Substitutions in a minibinder against a DUF3788 domain-containing protein

The target was a DUF3788 domain-containing protein from Bacillota.

Target sequence: MQEVFPTNQELNEMLGTEKYNVWVGICNLVENLYEMDILRKNTSWNNWKYEHKYRRGGKTLCTLYAKDNCFCIQIIFGKDERAKFENEQHTYSDEIQSIYNNSTTYHDGKWMYFEPVNSLLEDIQKLLHIKRLPNKK

Starting binder sequence: GKKEILRELLKSLDGNVDIPAMMKALQAFLDDPKKKKIVYKIYSDLFDEFSGDAISSEEEIKEQIRKYLEQLLEVVNN

The predicted pose of the binder on its target:
């Protein structure tokens, strides 16, 4: 399997500049706060084409999926992480609360899966903080 | 019906799989302990792949899910 993940220029063209800037904002947010491995590949899951996963020590922090004109972030909470979110749920925007409450619970797992926009970046940082404490700086 | 749900899920494994849709559809089988046990094995495999330590190709995961969906269909037929 050859690596076919797009270059930054190709990703910009694929997503359009507005969405690409949000993608870069998320990548900068993660990489400024966390020391993570980055796994990039093609994928056939969820009608996506490309996967960009932040992972370390056998645990995934979050995954970005991309296709023509569209991308999403996936954040998965296990049992303890769900409890922590629910205790602080009121501090999040209505959109994040709705995404969480409408997400399906699978055994103990809650899959948050949505298209990010700039106004959600602060909430996304808080969601990631539930999964892992920052380990840079 | 429930059989049709499983046949559609099995067919979807031959192509691009909508994971949230599949997991939501499987909730229809949580009302019975035997079916629930099989569904939870599918959920566990997906959780391990997307959040945990799983080191499997997409094709390996699809094959494992296919086997569980076939087991579930067999239970529904009885």

All structures and outcomes here were predicted computationally, and none has been tested by experiment.

The first candidate combined F47->W and S51->D in the binder's third helix, and it ranked far better than the start. F47 had rested against the target's I76 and G109, and the larger tryptophan also reached G78 and D108. D51 kept the serine's contact with target I76 and its backbone hydrogen bond to T60, while adding a salt bridge to K131. Wider ring coverage and a new charge pair may both have helped, though their shares could not be separated. Both substitutions were carried forward.

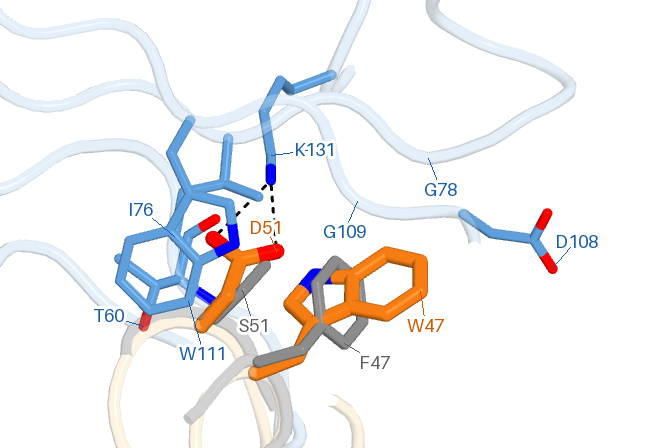
F47->W and S51->D near target T60, I76, G78, D108, G109 and K131, with old side chains in gray, new ones in orange and target residues in blue. The close-ups each come from a single predicted structure, whose polar contacts are dashed; the description keeps to bonds found in a majority of the models.

With F50->M and E58->K, predicted binding was far weaker than for the best design so far, and the binder had no reliable placement. F50, in the third helix, had lain against the target's W45 and W111. E58, in the fourth, had formed a salt bridge with target K41 and hydrogen bonds with T43, S44 and W45. A lysine there would face another positive charge, although the loss of the ring at 50 could also explain the result.

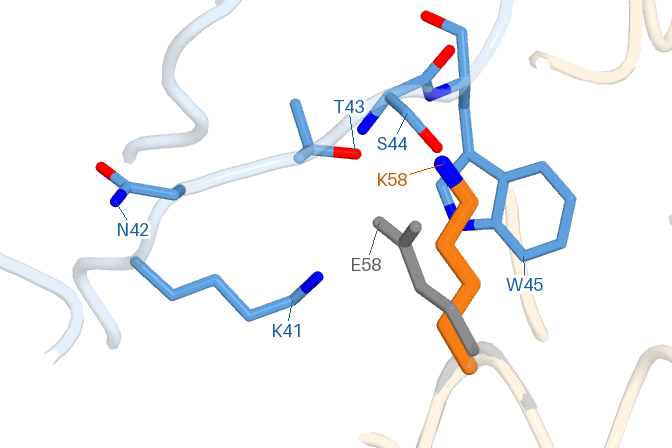
E58->K laid onto the earlier design's pose, beside target K41, T43, S44 and W45.

F50->L with E58->F also came out far behind in the prediction. The binding position was again uncertain. Leucine is hydrophobic but offers no flat face to the target's tryptophans, and phenylalanine cannot reproduce the glutamate's salt bridge or side-chain hydrogen bonds. Either loss might have been enough.

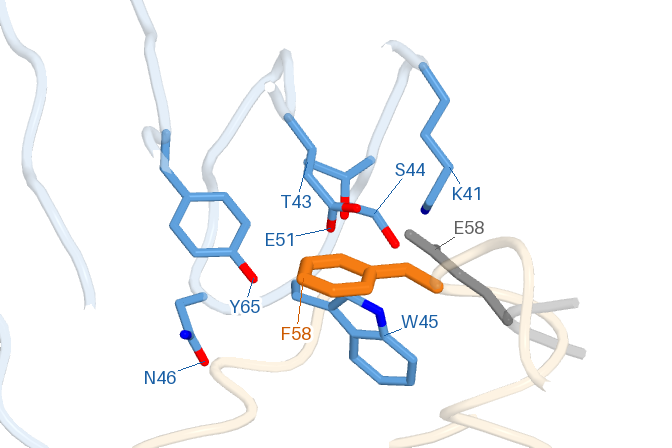
E58->F superimposed on the earlier design's pose, with target K41, T43, S44, W45 and Y65.

The next candidate, W47->F with E58->D, ranked far worse and yielded no dependable complex. Aspartate kept the negative charge but is one carbon shorter, perhaps too short to reach the target's K41, T43 and S44 together. Since the smaller ring returned at binder position 47 at the same time, the two effects stayed entangled.

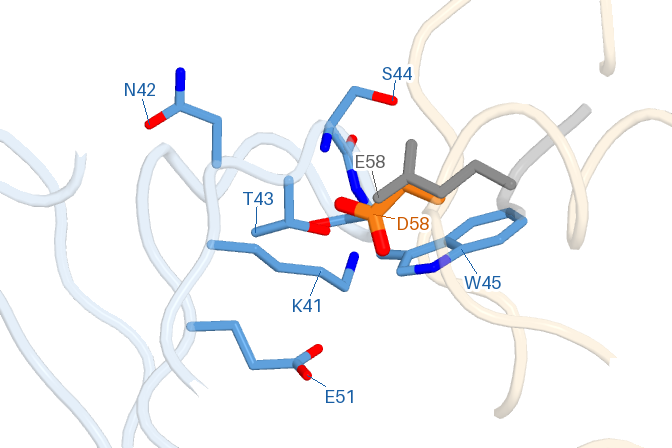
E58->D placed on the earlier design's pose, near target K41, T43, S44 and W45.

Two loop substitutions, G15->E and I55->D, made predicted binding much weaker. The binder's G15 had made no lasting target contact, whereas I55 had leaned on the target's R55. An aspartate might seem a natural partner for arginine, but no trustworthy arrangement emerged. Losing isoleucine's nonpolar contact, or glycine's backbone freedom, may have been the cost.

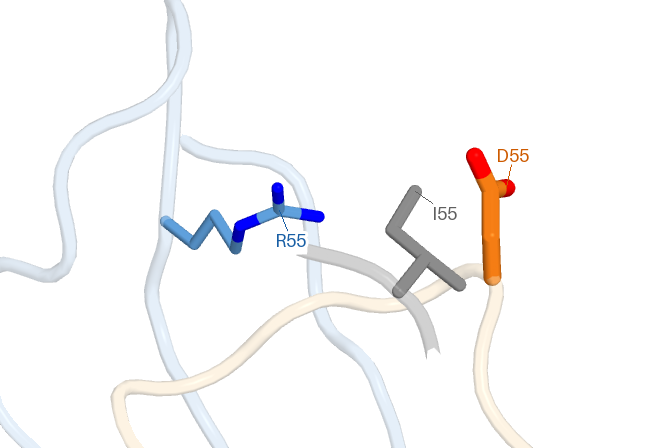
I55->D laid onto the earlier design's pose, next to target R55.

L46->I, alone in the third helix, ranked far worse. Both side chains touched the target's W111. The binder gained contacts with target N46 and N47, while its Q27 lost one with Y106, shifts that hardly explained so large a drop. Isoleucine branches closer to the backbone and may have suited this helical site less well than leucine.

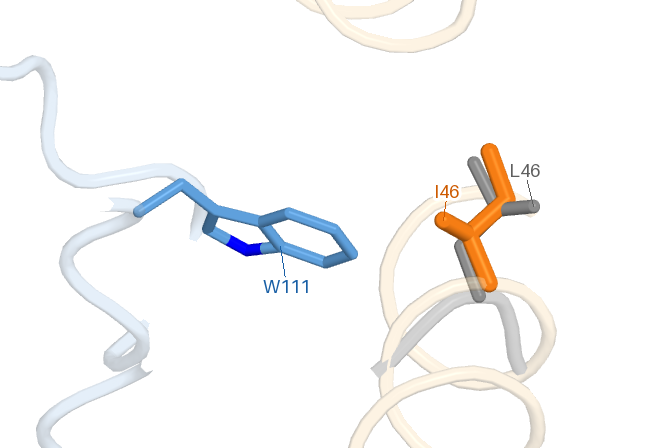
L46->I against target W111.

Pairing N16->E with L46->M left the candidate behind in the prediction. In a binder loop, N16 had made a hydrogen bond to the target's N47, but the glutamate only grazed S44 and N47. M46 still met target W111. The missing hydrogen bond or a poorer fit of the flexible methionine could have been responsible.

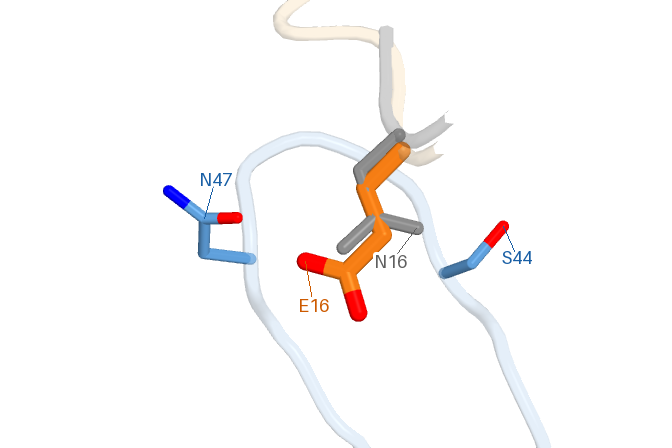
N16->E beside target S44 and N47.

Predicted binding fell sharply with D18->S and Y40->F. Binder loop position 18 scarcely met the target's N46 with either residue, and F40, in the third helix, rested on target H107 as the tyrosine had. Elsewhere, binder Q27 lost target Y106 and binder D53 lost a backbone hydrogen bond to G58, while binder K62 gained a hydrogen bond to target S44. The tyrosine's hydroxyl or the aspartate may have mattered in ways these contacts did not reveal.

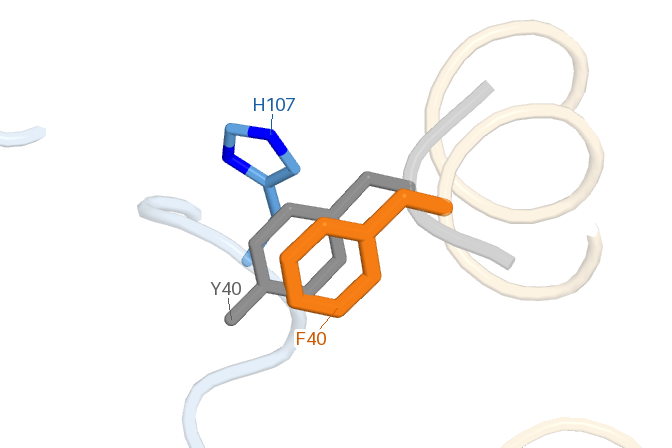
Y40->F next to target H107.

M23->L, in the second helix, ranked about level with the best design so far. Leucine touched the same target rings as methionine, Y106 and W111, suggesting that either medium-sized hydrophobic side chain could serve. M23 was retained.

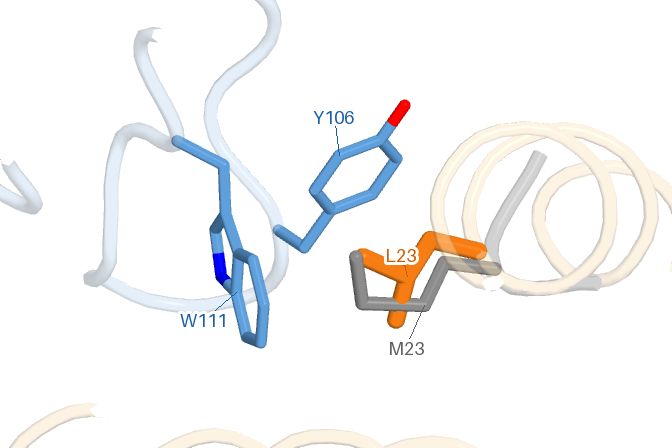
M23->L with target Y106 and W111.

A candidate carrying M23->W and G52->Y came out far behind in the prediction, with no convincing docked structure. Tryptophan may have been too bulky for the space beside target Y106 and W111. The binder's G52, in the loop after the third helix, had made a backbone hydrogen bond to target R55, and tyrosine may have disfavored the turn that allowed it.

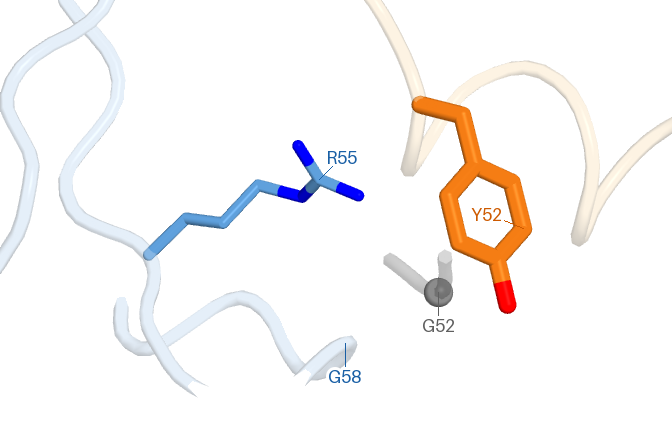
G52->Y superimposed on the earlier design's pose, near target R55 and G58.

P20->F, in the second helix, strengthened predicted binding. The proline had touched only the target's Y113, whereas phenylalanine also reached N46 and W111. The larger hydrophobic side chain probably covered surface that had been left open. As the only substitution, it could take the credit, and it joined W47 and D51 in the best design so far.

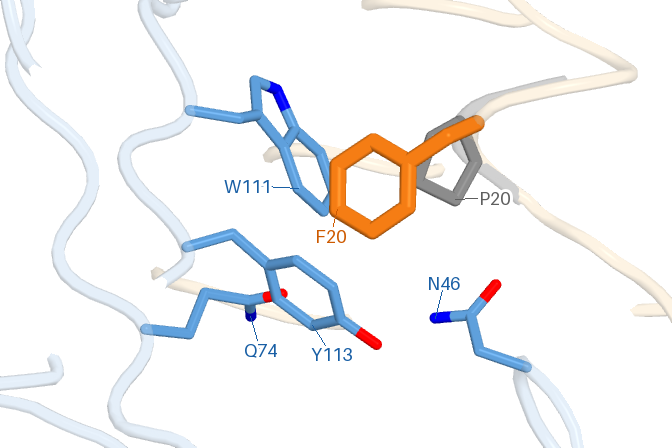
P20->F among target N46, Q74, W111 and Y113.

Y40->P ranked far worse, and the binder's placement became uncertain. The substitution removed the ring that had lain against target H107. Proline also lacks the backbone hydrogen that a helix uses for its internal bonds, so it may have distorted the third helix.

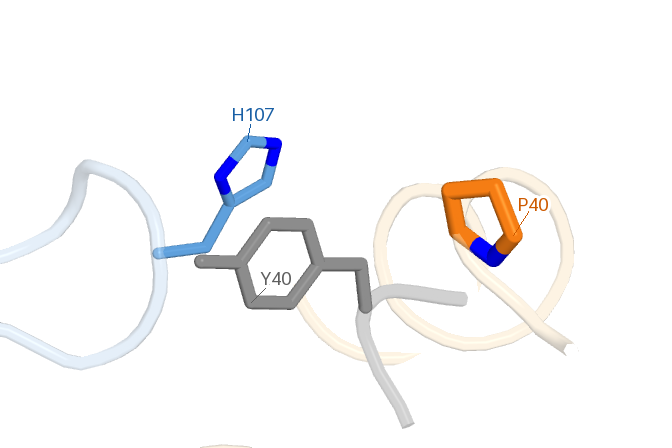
Y40->P laid onto the earlier design's pose, beside target H107.

Predicted binding was essentially unchanged by I61->L in the fourth helix. Both isomers rested on the target's W45, though binder E58 no longer pressed against T43. This site seemed less particular about branching than position 46, and I61 stayed.

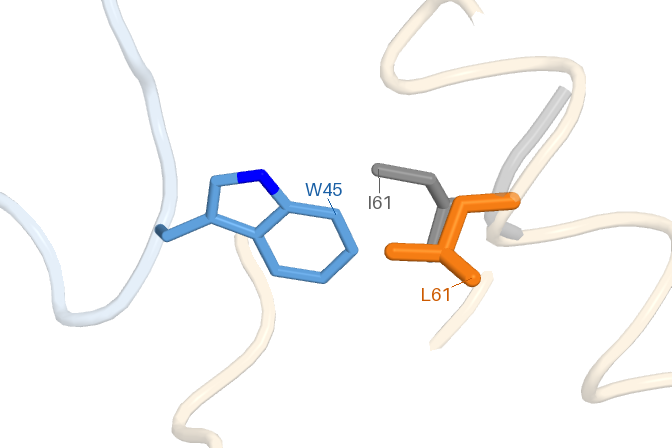
I61->L against target W45.

I19->P together with Y40->D came out far behind in the prediction. I19, in the second helix, had touched target W45, N46 and W111 and made a backbone hydrogen bond to N46. Proline lost both that bond and W111, and binder L46 moved from W111 to W45. D40 traded the ring contact with target H107 for a backbone hydrogen bond to Y106. Thinner coverage of the target's aromatic residues was a plausible cause, with neither substitution singled out.

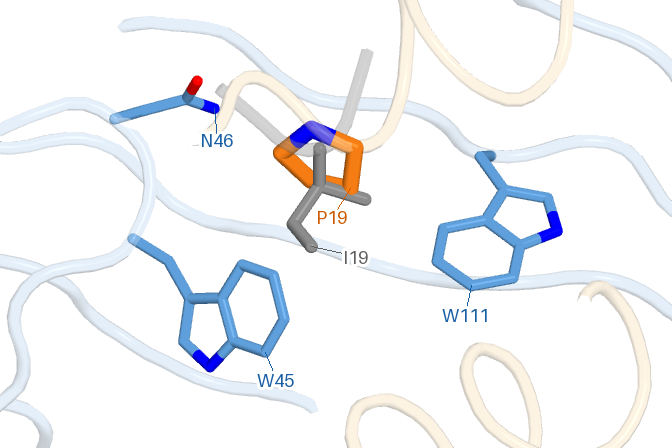
I19->P near target W45, N46 and W111.

The combination of N16->K and F20->L ranked about the same as the best design so far. K16 lay against the target's S44 and N47 in place of the hydrogen bond, so that bond appeared dispensable. L20 kept target W111 and Y113 but lost N46, hinting that hydrophobic bulk there mattered more than a ring. Neither substitution was kept.

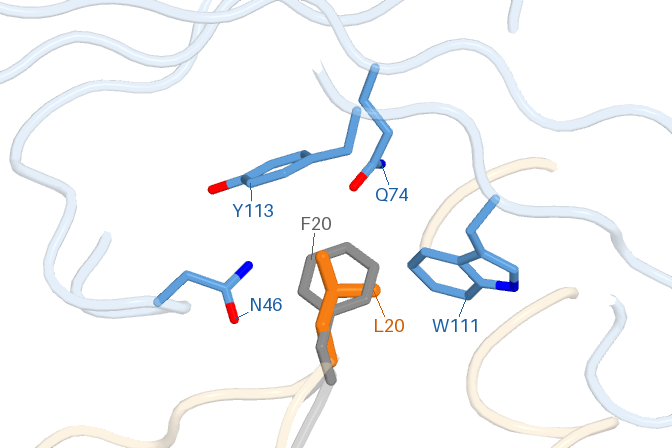
F20->L with target N46, Q74, W111 and Y113.

Y40->H came out roughly even in the prediction. Histidine preserved the contact with target H107 and added a hydrogen bond to it. A ring bearing a polar group would fit all the results at this position, although the phenylalanine and aspartate had each been tried alongside another substitution. Y40 remained.

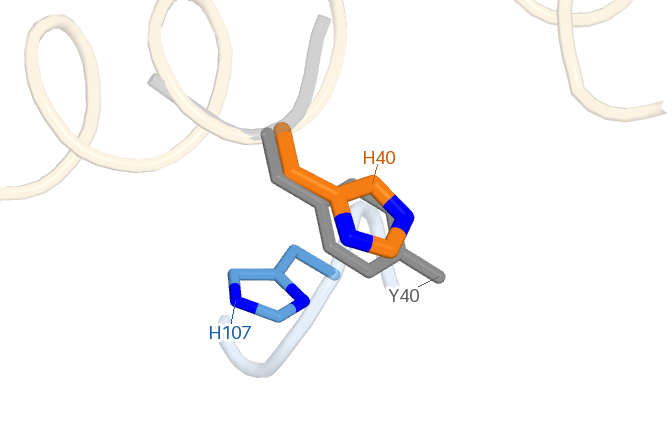
Y40->H beside target H107.

With M22->L and W47->Y, the candidate ranked better. Binder position 22, in the second helix, had no persistent target contact before or after. Y47 gave up the target's G78 but kept I76, D108 and G109 and made a hydrogen bond to K59. Binder S44 gained a hydrogen bond to target D108, and D51 gained a salt bridge to K59, though it also sat near the like-charged E81. These added polar links may explain the gain, but L22 could have contributed from within the binder. Both substitutions were carried forward.

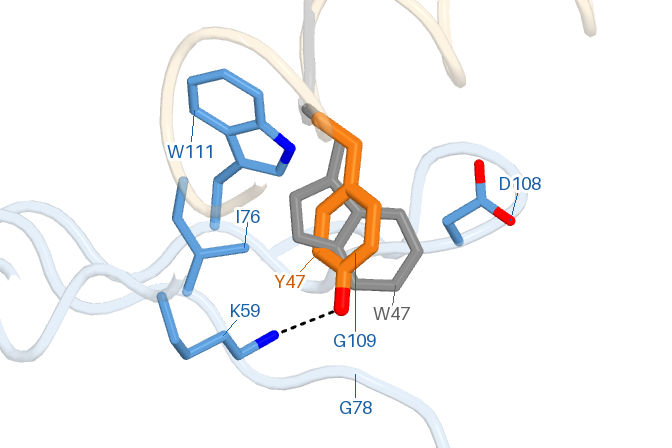
W47->Y among target K59, I76, G78, D108, G109 and W111.

The loop substitutions V17->L and D53->Q made no appreciable difference to predicted binding and were not adopted. L17 still touched target W45 and kept the backbone hydrogen bond to N46, while Q53 kept those to R55 and G58. Because these bonds used the binder's backbone, the side chains probably had some freedom to vary.

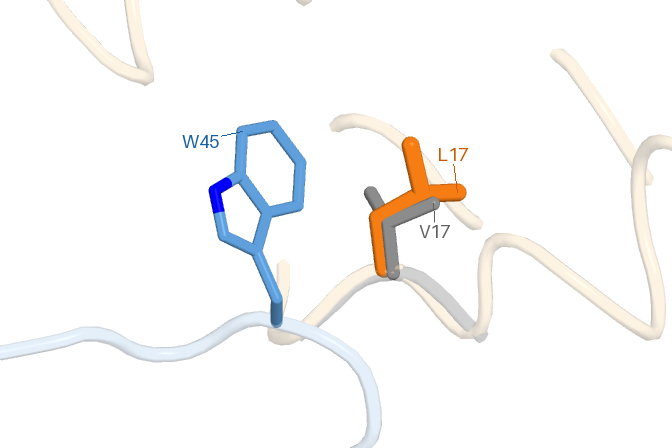
V17->L next to target W45.

The best design overall carried P20->F, M22->L, F47->Y and S51->D. It ranked far better than the start, and its interface was predicted with confidence.

Final binder sequence: GKKEILRELLKSLDGNVDIFALMKALQAFLDDPKKKKIVYKIYSDLYDEFDGDAISSEEEIKEQIRKYLEQLLEVVNN

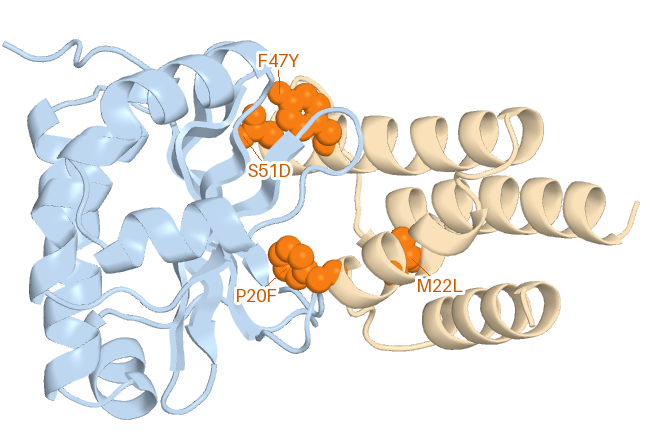
The final complex, with the target in pale blue, the binder in pale orange and the side chains that differ from the start as orange spheres.

For this target, the predictions favor hydrophobic coverage of its W45, Y106, W111 and Y113, supplied chiefly by binder I19, F20, M23, L46, F50 and I61. Position 20 appears to want more bulk than proline, positions 23 and 61 accept leucine, and position 46 prefers leucine to isoleucine. Tyrosine or histidine at 40 suits the target's H107, and tyrosine at 47 covers I76 and G109 while bonding to K59.

The predictions also favor acidic side chains facing the target's lysines, with binder D51 meeting K59 and K131 and binder E58 meeting K41 and the T43 to W45 loop. Backbone hydrogen bonds from binder positions 17, 19 and 50 to 53 complete the interface. Proline at 40 and isoleucine at 46 are the clearest things to avoid. On the weaker evidence of paired substitutions, it also seems best to keep F50, E58, I55 and the glycines at 15 and 52, and to avoid proline at 19, tryptophan at 23 and phenylalanine or aspartate at 40.